The target was a phospholipid-binding protein of the PBP family from Lactobacillaceae, possibly represented by a single domain, and the binder was a 118-residue nanobody.

Target sequence: MKINVSLDDNNFLPDKYAKFAPAENRLNDTPVTNFPITVDEVPDGTQSLAVVFVDYDSVPVAGFVWIHWLAANLPVADIPEDLVHSDVSYTHGTNSKYAQYRQDNPALTQNYVGPTPPDKTHDYTLKVLAVDTQLDLDDGYFLNDFRRAVKGHVLASASVELPARSN

Starting nanobody sequence: EVQLVESGGGVVQPGRSLRLSCAASGFTLLGYLIHWVRQAPGKGLEWIGNIYGKSLIAYNPSLKSLVTISRDDSTNTLYLQMNSLRAEDTAIYYCARESKTSGNFDYWGKGTLVTVSS

Folding the sequences together gives this model.
Amino acid sequence: MKINVSLDDNNFLPDKYAKFAPAENRLNDTPVTNFPITVDEVPDGTQSLAVVFVDYDSVPVAGFVWIHWLAANLPVADIPEDLVHSDVSYTHGTNSKYAQYRQDNPALTQNYVGPTPPDKTHDYTLKVLAVDTQLDLDDGYFLNDFRRAVKGHVLASASVELPARSN
Amino acid sequence: EVQLVESGGGVVQPGRSLRLSCAASGFTLLGYLIHWVRQAPGKGLEWIGNIYGKSLIAYNPSLKSLVTISRDDSTNTLYLQMNSLRAEDTAIYYCARESKTSGNFDYWGKGTLVTVSS
């Protein structure tokens, strides 16, 4: 299984998806447009894809790993740009904006939230999983719910690190 | 010119259903986080729910079983379906657009009055 995300001429995640996104790609000054993902060499028997997008470089800054995007029960296909405005049906997971908003703002907490590294370039870790079933998850699921639901169902996974600029 | 126009209000009996409309012009609803809010007589604003994109819909937990938000992108119109109406649902109902940068409501409709009475 292979995944690809196009970087800009300086080898960063393009501004559209990150800290310097234009206004049309923001909600409440938060970047919310996801980048497209090309997915290749998916194993036979795959019934759905899942996405986990996190910032391990946030630990020295925030004290914990920051969850930017959780999505599950995606079709076995390339993942389009701006998924929430597409016709693709999937299950939305809860990102780390939950610490601020709890149940009050699902449009931010259950969406893609783009990289906004405060101090320096961070490497954001994208993982895509090939799953042999549709997972029994509801919108708003947390990463711990995902880990339990997906156990024993992962046929393959692929990871890539996506650098995002601070300046 | 950005404009939001609510309609579909009126007098209804308790237990009945009503569908409100919010017609938008000057912008595309699909591209914005759009809210339904209401204001009962003598009360503050109460958030009902919102919609972003095609799949992110959220509701006030106290109203979740009674309301449904939908949108028709071909007519640029937002809907609020309300079921099992009660006297306490008497209010002016507004649709409001959230600013992409500030998070404040930057445009509102004039509202549509719903009166639930026997």

The site combined loop and helical residues of the target. It took in the loop from Ala23 to Asp29, Val32 and Thr33, a region comprising Asp82, His92 and the helical Val84 and His85, and part of the segment from Asn105 to Asn111. Residues are numbered sequentially along each chain, not by an antibody scheme.

In the starting nanobody, CDR1 placed Leu30 against target His85 and Leu33 against target Leu27 and Ala107. CDR2 lay across the target surface around Val84 and His92, while CDR3 paired its backbone with that of target Asn28 and Asp29. Each trial applied one or more swaps to the best nanobody so far, termed the parent sequence, and was compared with it. All structures and outcomes described here were computed, and none was measured.

## Trial 1: Y52H

The CDR2 swap Y52H ranked far worse than the starting sequence. Tyr52 had rested against target Leu27, Val32, Val84 and His85, a largely nonpolar group. The histidine variant could not be placed reliably, but its smaller, more polar ring may have covered this surface poorly.

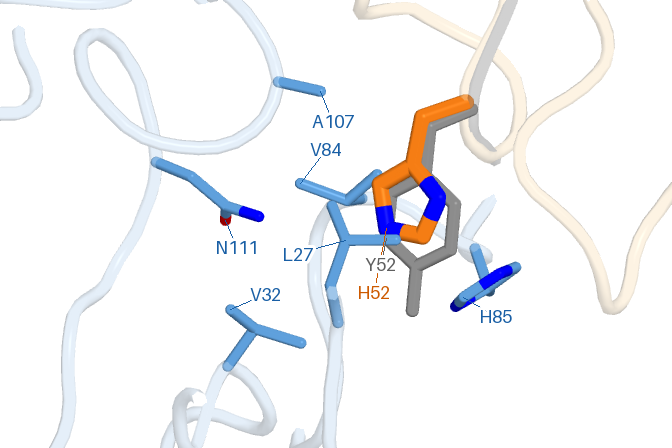
The Y52H swap, with the old side chain in gray, the new one in orange and target residues, including Leu27, Val32, Val84 and His85, in blue. Dashes in these pictures mark polar contacts in a single prediction; only those that persist from model to model count as bonds in the text.

## Trial 2: Y52V

Y52V was strongly disfavored by the calculation, and no dependable complex emerged. Valine is nonpolar but short, so hydrophobicity alone seemed insufficient: spanning target Leu27 and Val84 probably required the reach of the tyrosine ring.

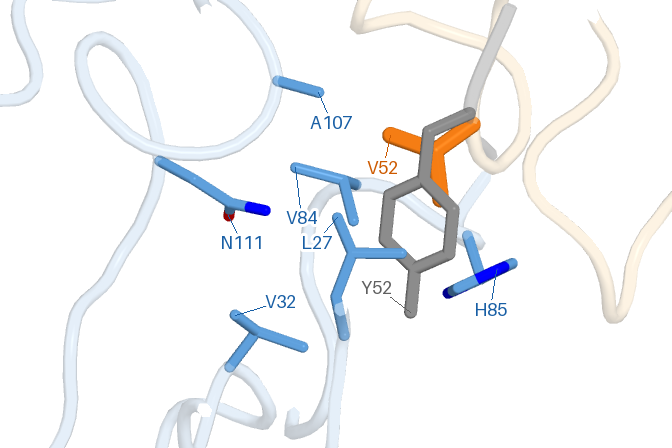
Y52V beside target Leu27, Val32, Val84 and His85.

## Trial 3: T101L

In CDR3, T101L was expected to enhance affinity and entered the parent sequence. Thr101 had only grazed target Ala23, Asn28 and Asp29, whereas leucine settled against Ala23. The longer nonpolar side chain plausibly suited that methyl group well enough to offset a nearby loss, since binder Lys100 gave up its packing and hydrogen bond with target Glu24.

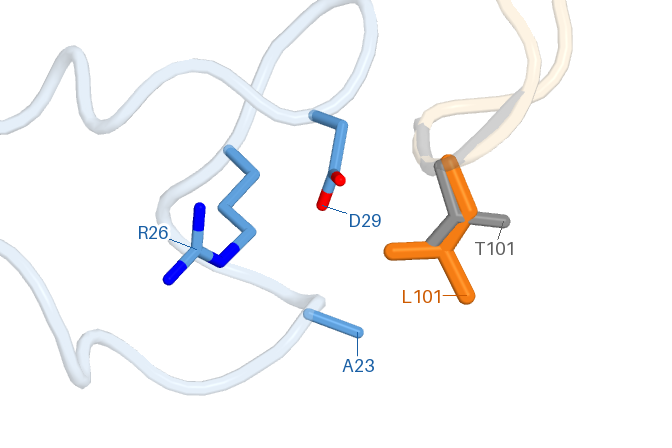
T101L with target Ala23, Arg26 and Asp29.

## Trial 4: L30Q and K100N

Together, L30Q and K100N ranked far worse. Gln30 stayed against target His85 but exchanged the backbone hydrogen bond to that residue for a hydrogen bond to target Asp82. Asn100 lost the backbone pairing that Lys100 had made with target Asn28 and Asp29, and hardly reached the loop. Binder Leu33 also left target Leu27 and Ala107, although binder Tyr52 and Leu56 gained contact with Ala107. Release of the target loop was a plausible cause.

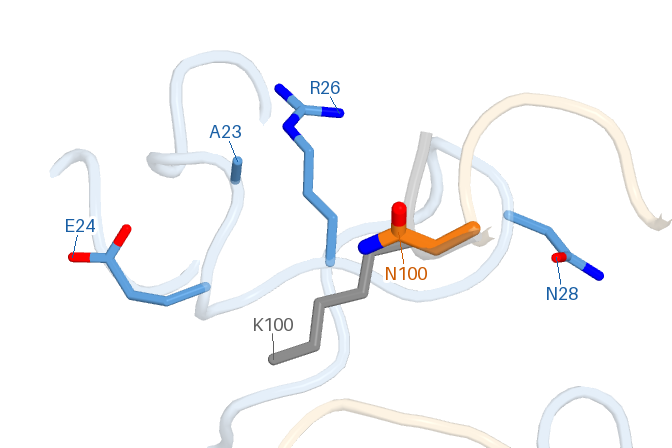
K100N with target Ala23, Glu24, Arg26 and Asn28.

## Trial 5: K100N

On its own, K100N was expected to reduce affinity sharply. No reliable binding geometry was found, so this swap was damaging in this parent sequence even without L30Q. Because Lys100 had held target Asn28 and Asp29 through its backbone, the contacts did not explain why the side chain mattered.

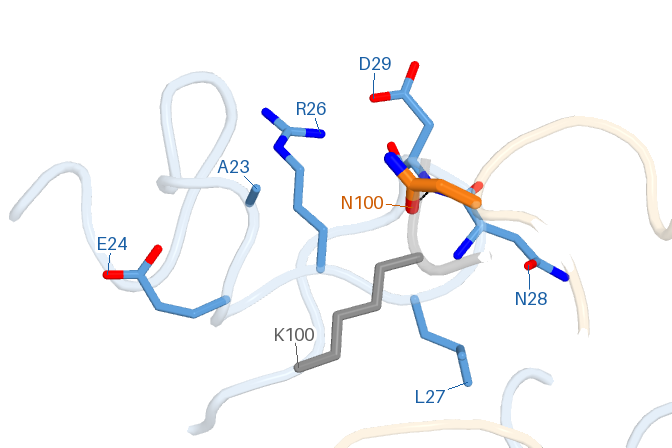
K100N beside the target loop, including Arg26, Leu27, Asn28 and Asp29.

## Trial 6: L30Y and G53D

The pair L30Y and G53D was heavily disfavored, leaving the nanobody's position uncertain. Leu30 had lain against target His85, and Gly53 had just skirted target Val84 and His85. A bulky ring at position 30 or a carboxylate beside the nonpolar Val84 could have been responsible, but their effects were not separated.

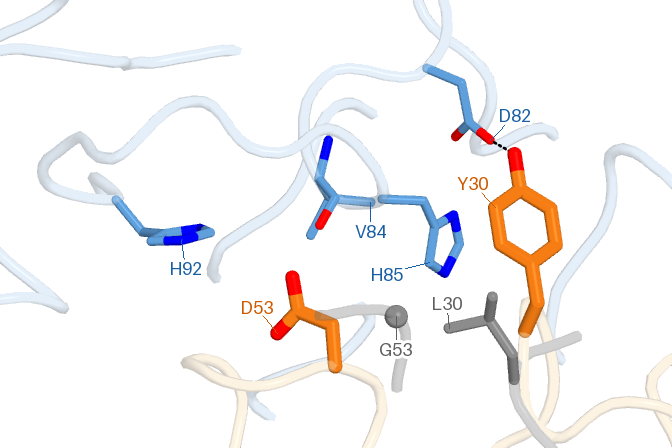
L30Y and G53D with target Asp82, Val84, His85 and His92.

## Trial 7: S55T, L101V and G103S

The combination of S55T, L101V and G103S ranked worse. Thr55 preserved the hydrogen bond to target His92, and Ser103 preserved the backbone hydrogen bond to target Asn28. The shorter Val101, however, no longer reached target Ala23 and only brushed Asn28 and Asp29. That loss may have outweighed the contact that binder Tyr52 and Leu56 gained with target Ala107, though no swap was tested alone.

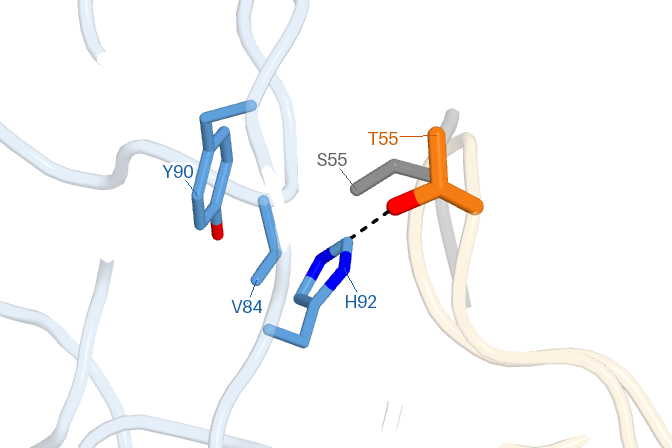
S55T with target Val84, Tyr90 and His92.

## Trial 8: L30Q, G53A and K100N

L30Q, G53A and K100N were jointly favored by the calculation, and all three were carried forward. Ala53 set its methyl group against target Val84, which glycine had scarcely contacted. Asn100 kept the backbone pairing with target Asn28 and Asp29, lay against Arg26, and hydrogen-bonded to the backbone of Ala23 and Arg26. Gln30 remained on target His85 without the backbone hydrogen bond.

Elsewhere in the binder, Tyr52 gained a backbone hydrogen bond to target His85 and contact with Ala107, and Ser55 closed against target His92. Binder Lys54 lost its interactions with target Val84, His85 and Asp87, including a salt bridge.

This variant differed from that of trial 4 only by G53A, so alanine accounted for the reversal in this background. It may have seated CDR2 in a way that allowed Asn100 to engage the target loop.

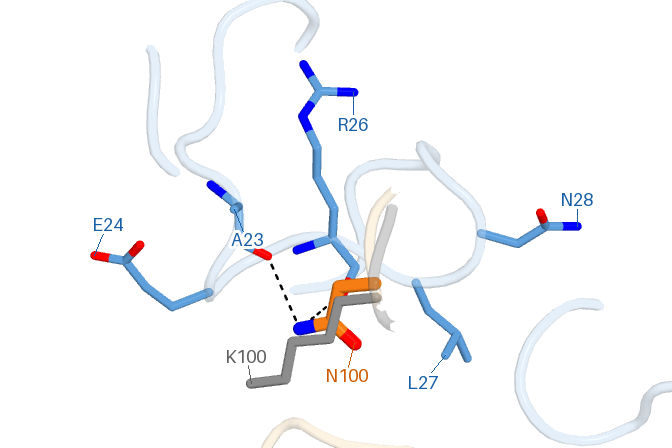
K100N among target Ala23, Glu24, Arg26, Leu27 and Asn28.

## Trial 9: N100L

N100L was expected to hurt binding. Leucine retained the backbone pairing with target Asn28 and Asp29 but lost the packing on Arg26 and the hydrogen bonds to the Ala23 and Arg26 backbone. This suggested that, in the new parent sequence, the asparagine amide satisfied polar groups that a hydrocarbon could not.

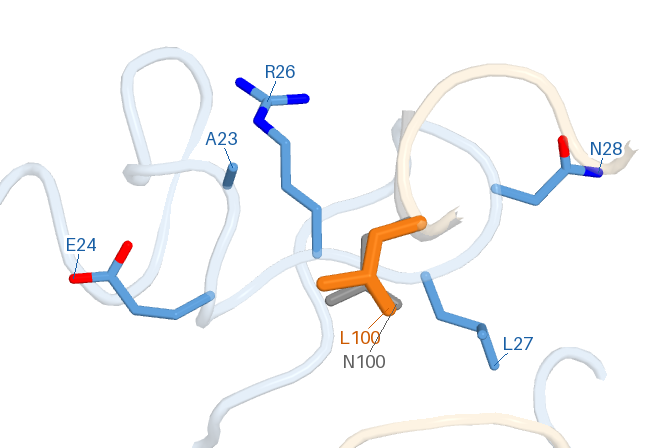
N100L with target Ala23, Arg26 and Asn28.

## Trial 10: A53Y and S99D

With A53Y and S99D, the design ranked far worse and had no credible placement. Ala53 had fitted against target Val84, while Ser99 had lain at the margin of target Asn28. Tyrosine may have been too large for the space, although the added negative charge could also have contributed.

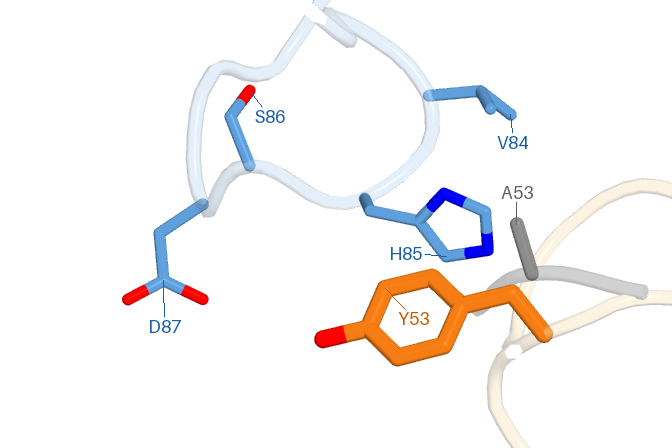
A53Y with target Val84, His85, Ser86 and Asp87.

## Trial 11: Q30R, L56D and L101E

Introducing Q30R, L56D and L101E was expected to reduce affinity greatly, and the modelled complex was unreliable. Leu56 had nestled among target Val84, His92, Ala107, Gln110 and Asn111, while Gln30 had covered target His85 and Leu101 target Ala23. Each swap put a charge at a packing position, where removing it from water was probably costly.

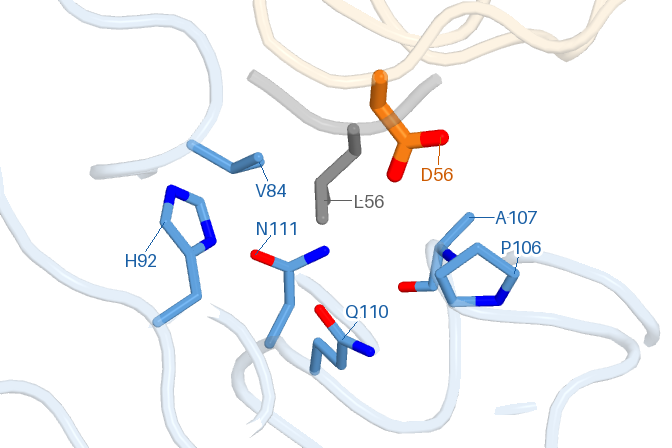
L56D among target Val84, His92, Ala107, Gln110 and Asn111.

## Trial 12: Y52V, A53Y and L56H

Y52V, A53Y and L56H, all in CDR2, were strongly disfavored as a set. All three original residues had touched target Val84, and without them no trustworthy arrangement was found. Y52V had already ranked poorly alone, but its share here could not be determined.

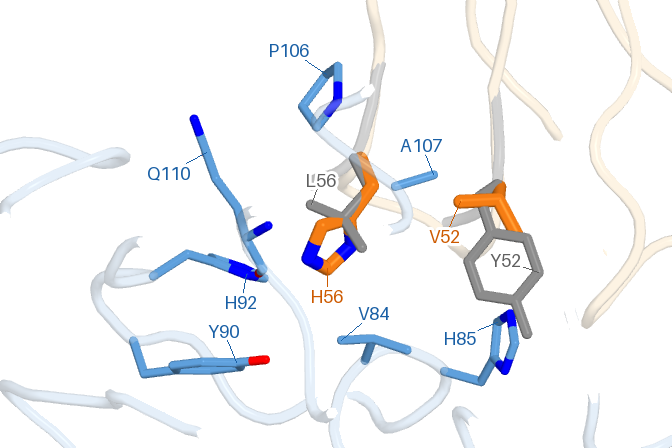
L56H and Y52V, with the variant laid onto the earlier design's pose, near target Val84, His85, His92 and Ala107.

## Trial 13: L56H

The single swap L56H ranked far worse, again without a well-defined complex. A flat, polar imidazole was presumably a poor substitute for the branched hydrocarbon that had fitted between target Val84, His92 and Ala107.

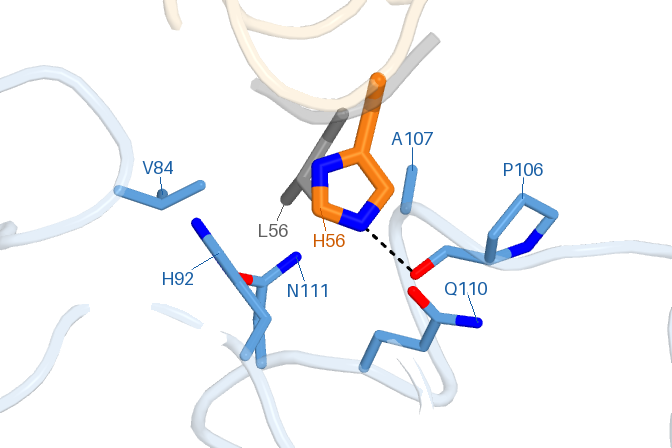
L56H with target Val84, His92, Ala107, Gln110 and Asn111.

## Trial 14: Y52T and N100E

Y52T with N100E was expected to hurt considerably, and the variant could not be positioned with confidence. Threonine removed the ring that had met target Leu27, Val84, His85 and Ala107. Glutamate, unlike asparagine, has no side-chain donor for backbone carbonyls such as those of target Ala23 and Arg26. Either change might have been enough.

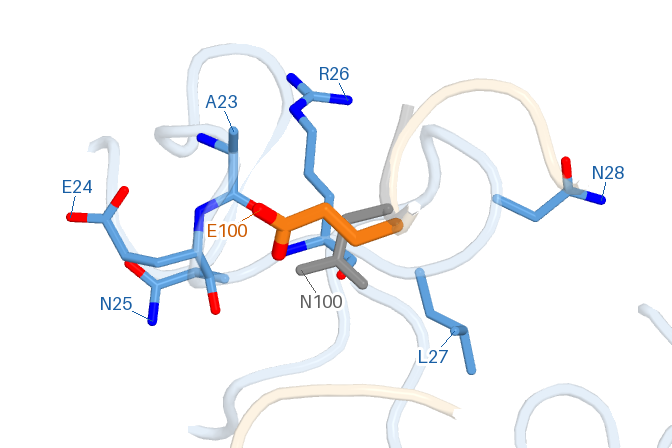
N100E, with the variant superimposed on the earlier design's pose, beside target Ala23 to Asn28.

## Trial 15: G31F and L56K

The variant carrying G31F and L56K ranked far worse and lacked a convincing binding mode. Gly31 had made only glancing contact with target Glu24, Arg26 and His85. Placing a charged lysine between target Val84 and Ala107 was a likely liability, given the earlier swaps of Leu56, but the effect of phenylalanine remained unresolved.

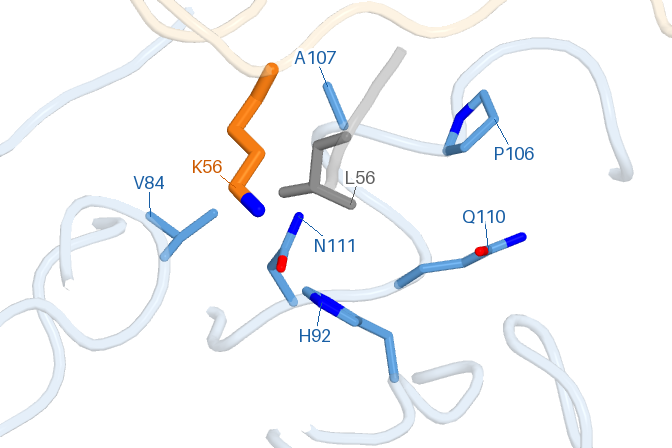
L56K with target Val84, His92, Pro106 and Ala107.

## Trial 16: G31R and E98Q

G31R and E98Q together ranked better and joined the parent sequence. Where glycine had offered almost nothing, Arg31 formed a salt bridge with target Asp82 and a hydrogen bond to His85. Gln98 hydrogen-bonded to target Asn28, whereas Glu98 had only skimmed Leu27 and Asn28. Binder Gln30 also gained a backbone hydrogen bond to target His85. Adding a positive charge and removing a negative one may have suited a site with several acidic residues, but neither swap could be credited separately.

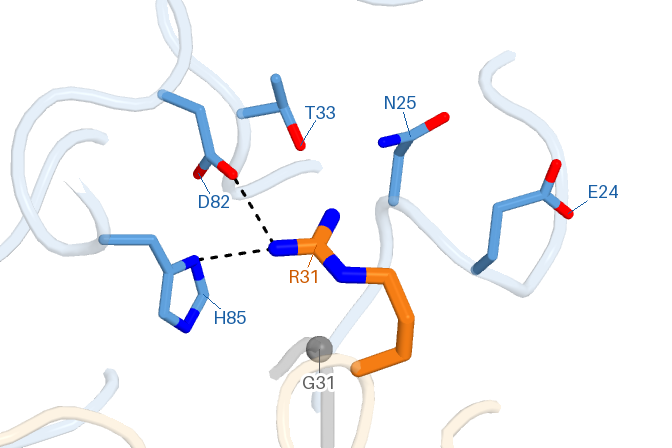
G31R with target Glu24, Asn25, Thr33, Asp82 and His85.

## Trial 17: Y52H, A53M and L101I

The set Y52H, A53M and L101I was strongly disfavored by the calculation, which yielded no reliable complex. Tyr52 and Ala53 had both rested on target Val84, and Leu101 on target Ala23. Histidine had already fared badly at position 52, and the bulk of methionine or the altered branching of isoleucine may have added to the mismatch.

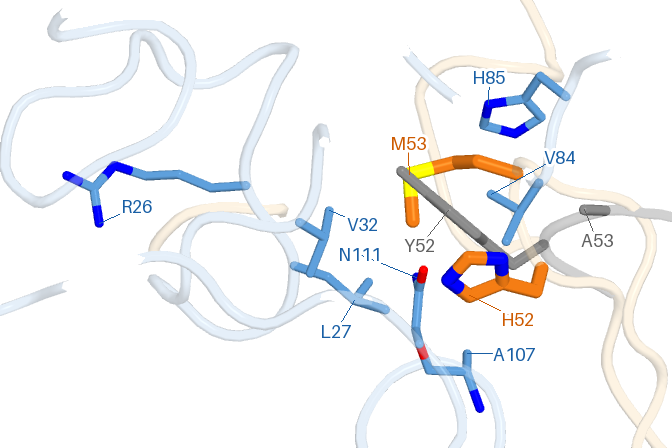
Y52H and A53M, with the variant overlaid on the earlier design's pose, near target Leu27, Val84, His85 and Ala107.

## Trial 18: L56S

L56S was expected to reduce affinity substantially. Serine formed a hydrogen bond to target Asn111 but gave up the leucine's packing against Val84, His92, Ala107, Gln110 and Asn111. Binder Ser55 exchanged packing on target His92 for a hydrogen bond to the Val84 backbone, binder Ala53 gained contact with target His85, and binder Leu101 left target Ala23. The new interactions apparently could not replace a well-filled pocket.

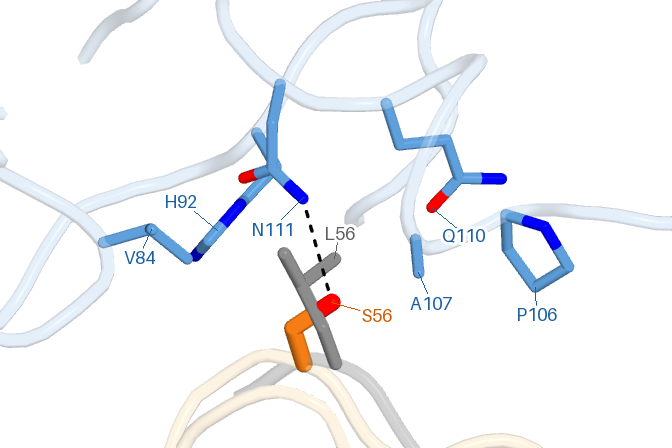
L56S with target Val84, His92, Ala107, Gln110 and Asn111.

## The resulting design and the preferences of the site

The best design overall was that of trial 16, which carried L30Q, G31R, G53A, E98Q, K100N and T101L. It ranked far better than the starting nanobody, and its interface was predicted with confidence.

Final nanobody sequence: EVQLVESGGGVVQPGRSLRLSCAASGFTLQRYLIHWVRQAPGKGLEWIGNIYAKSLIAYNPSLKSLVTISRDDSTNTLYLQMNSLRAEDTAIYYCARQSNLSGNFDYWGKGTLVTVSS

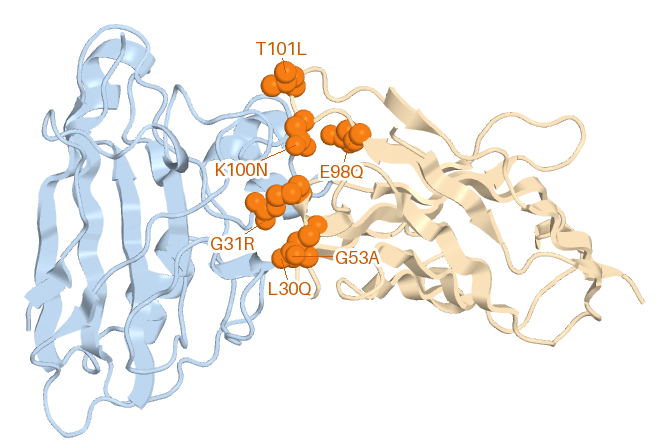
The whole final complex, with the target in pale blue, the binder in pale orange and the side chains that differ from the start as orange spheres.

The predictions favored a closely fitted CDR2 core around target Val84, with a large aromatic tyrosine at binder position 52, a small alanine at 53 and a nonpolar leucine at 56, supported by Ser55 on target His92. Along the target's Ala23 to Asp29 loop, they favored intact backbone pairing, leucine at binder position 101 and a hydrogen-bonding asparagine at 100, the last only in designs that also carried Gln30 and Ala53. Binder Arg31 and Gln98 were favored as a pair, meeting target Asp82, His85 and Asn28 with complementary polar groups.

The predictions argued against smaller replacements for binder Tyr52, polar replacements for Leu56 and a hydrocarbon in place of Asn100. Charges at position 56, large or acidic side chains at 53 and departures from leucine at 101 also appeared best avoided, although that evidence came mainly from combined swaps.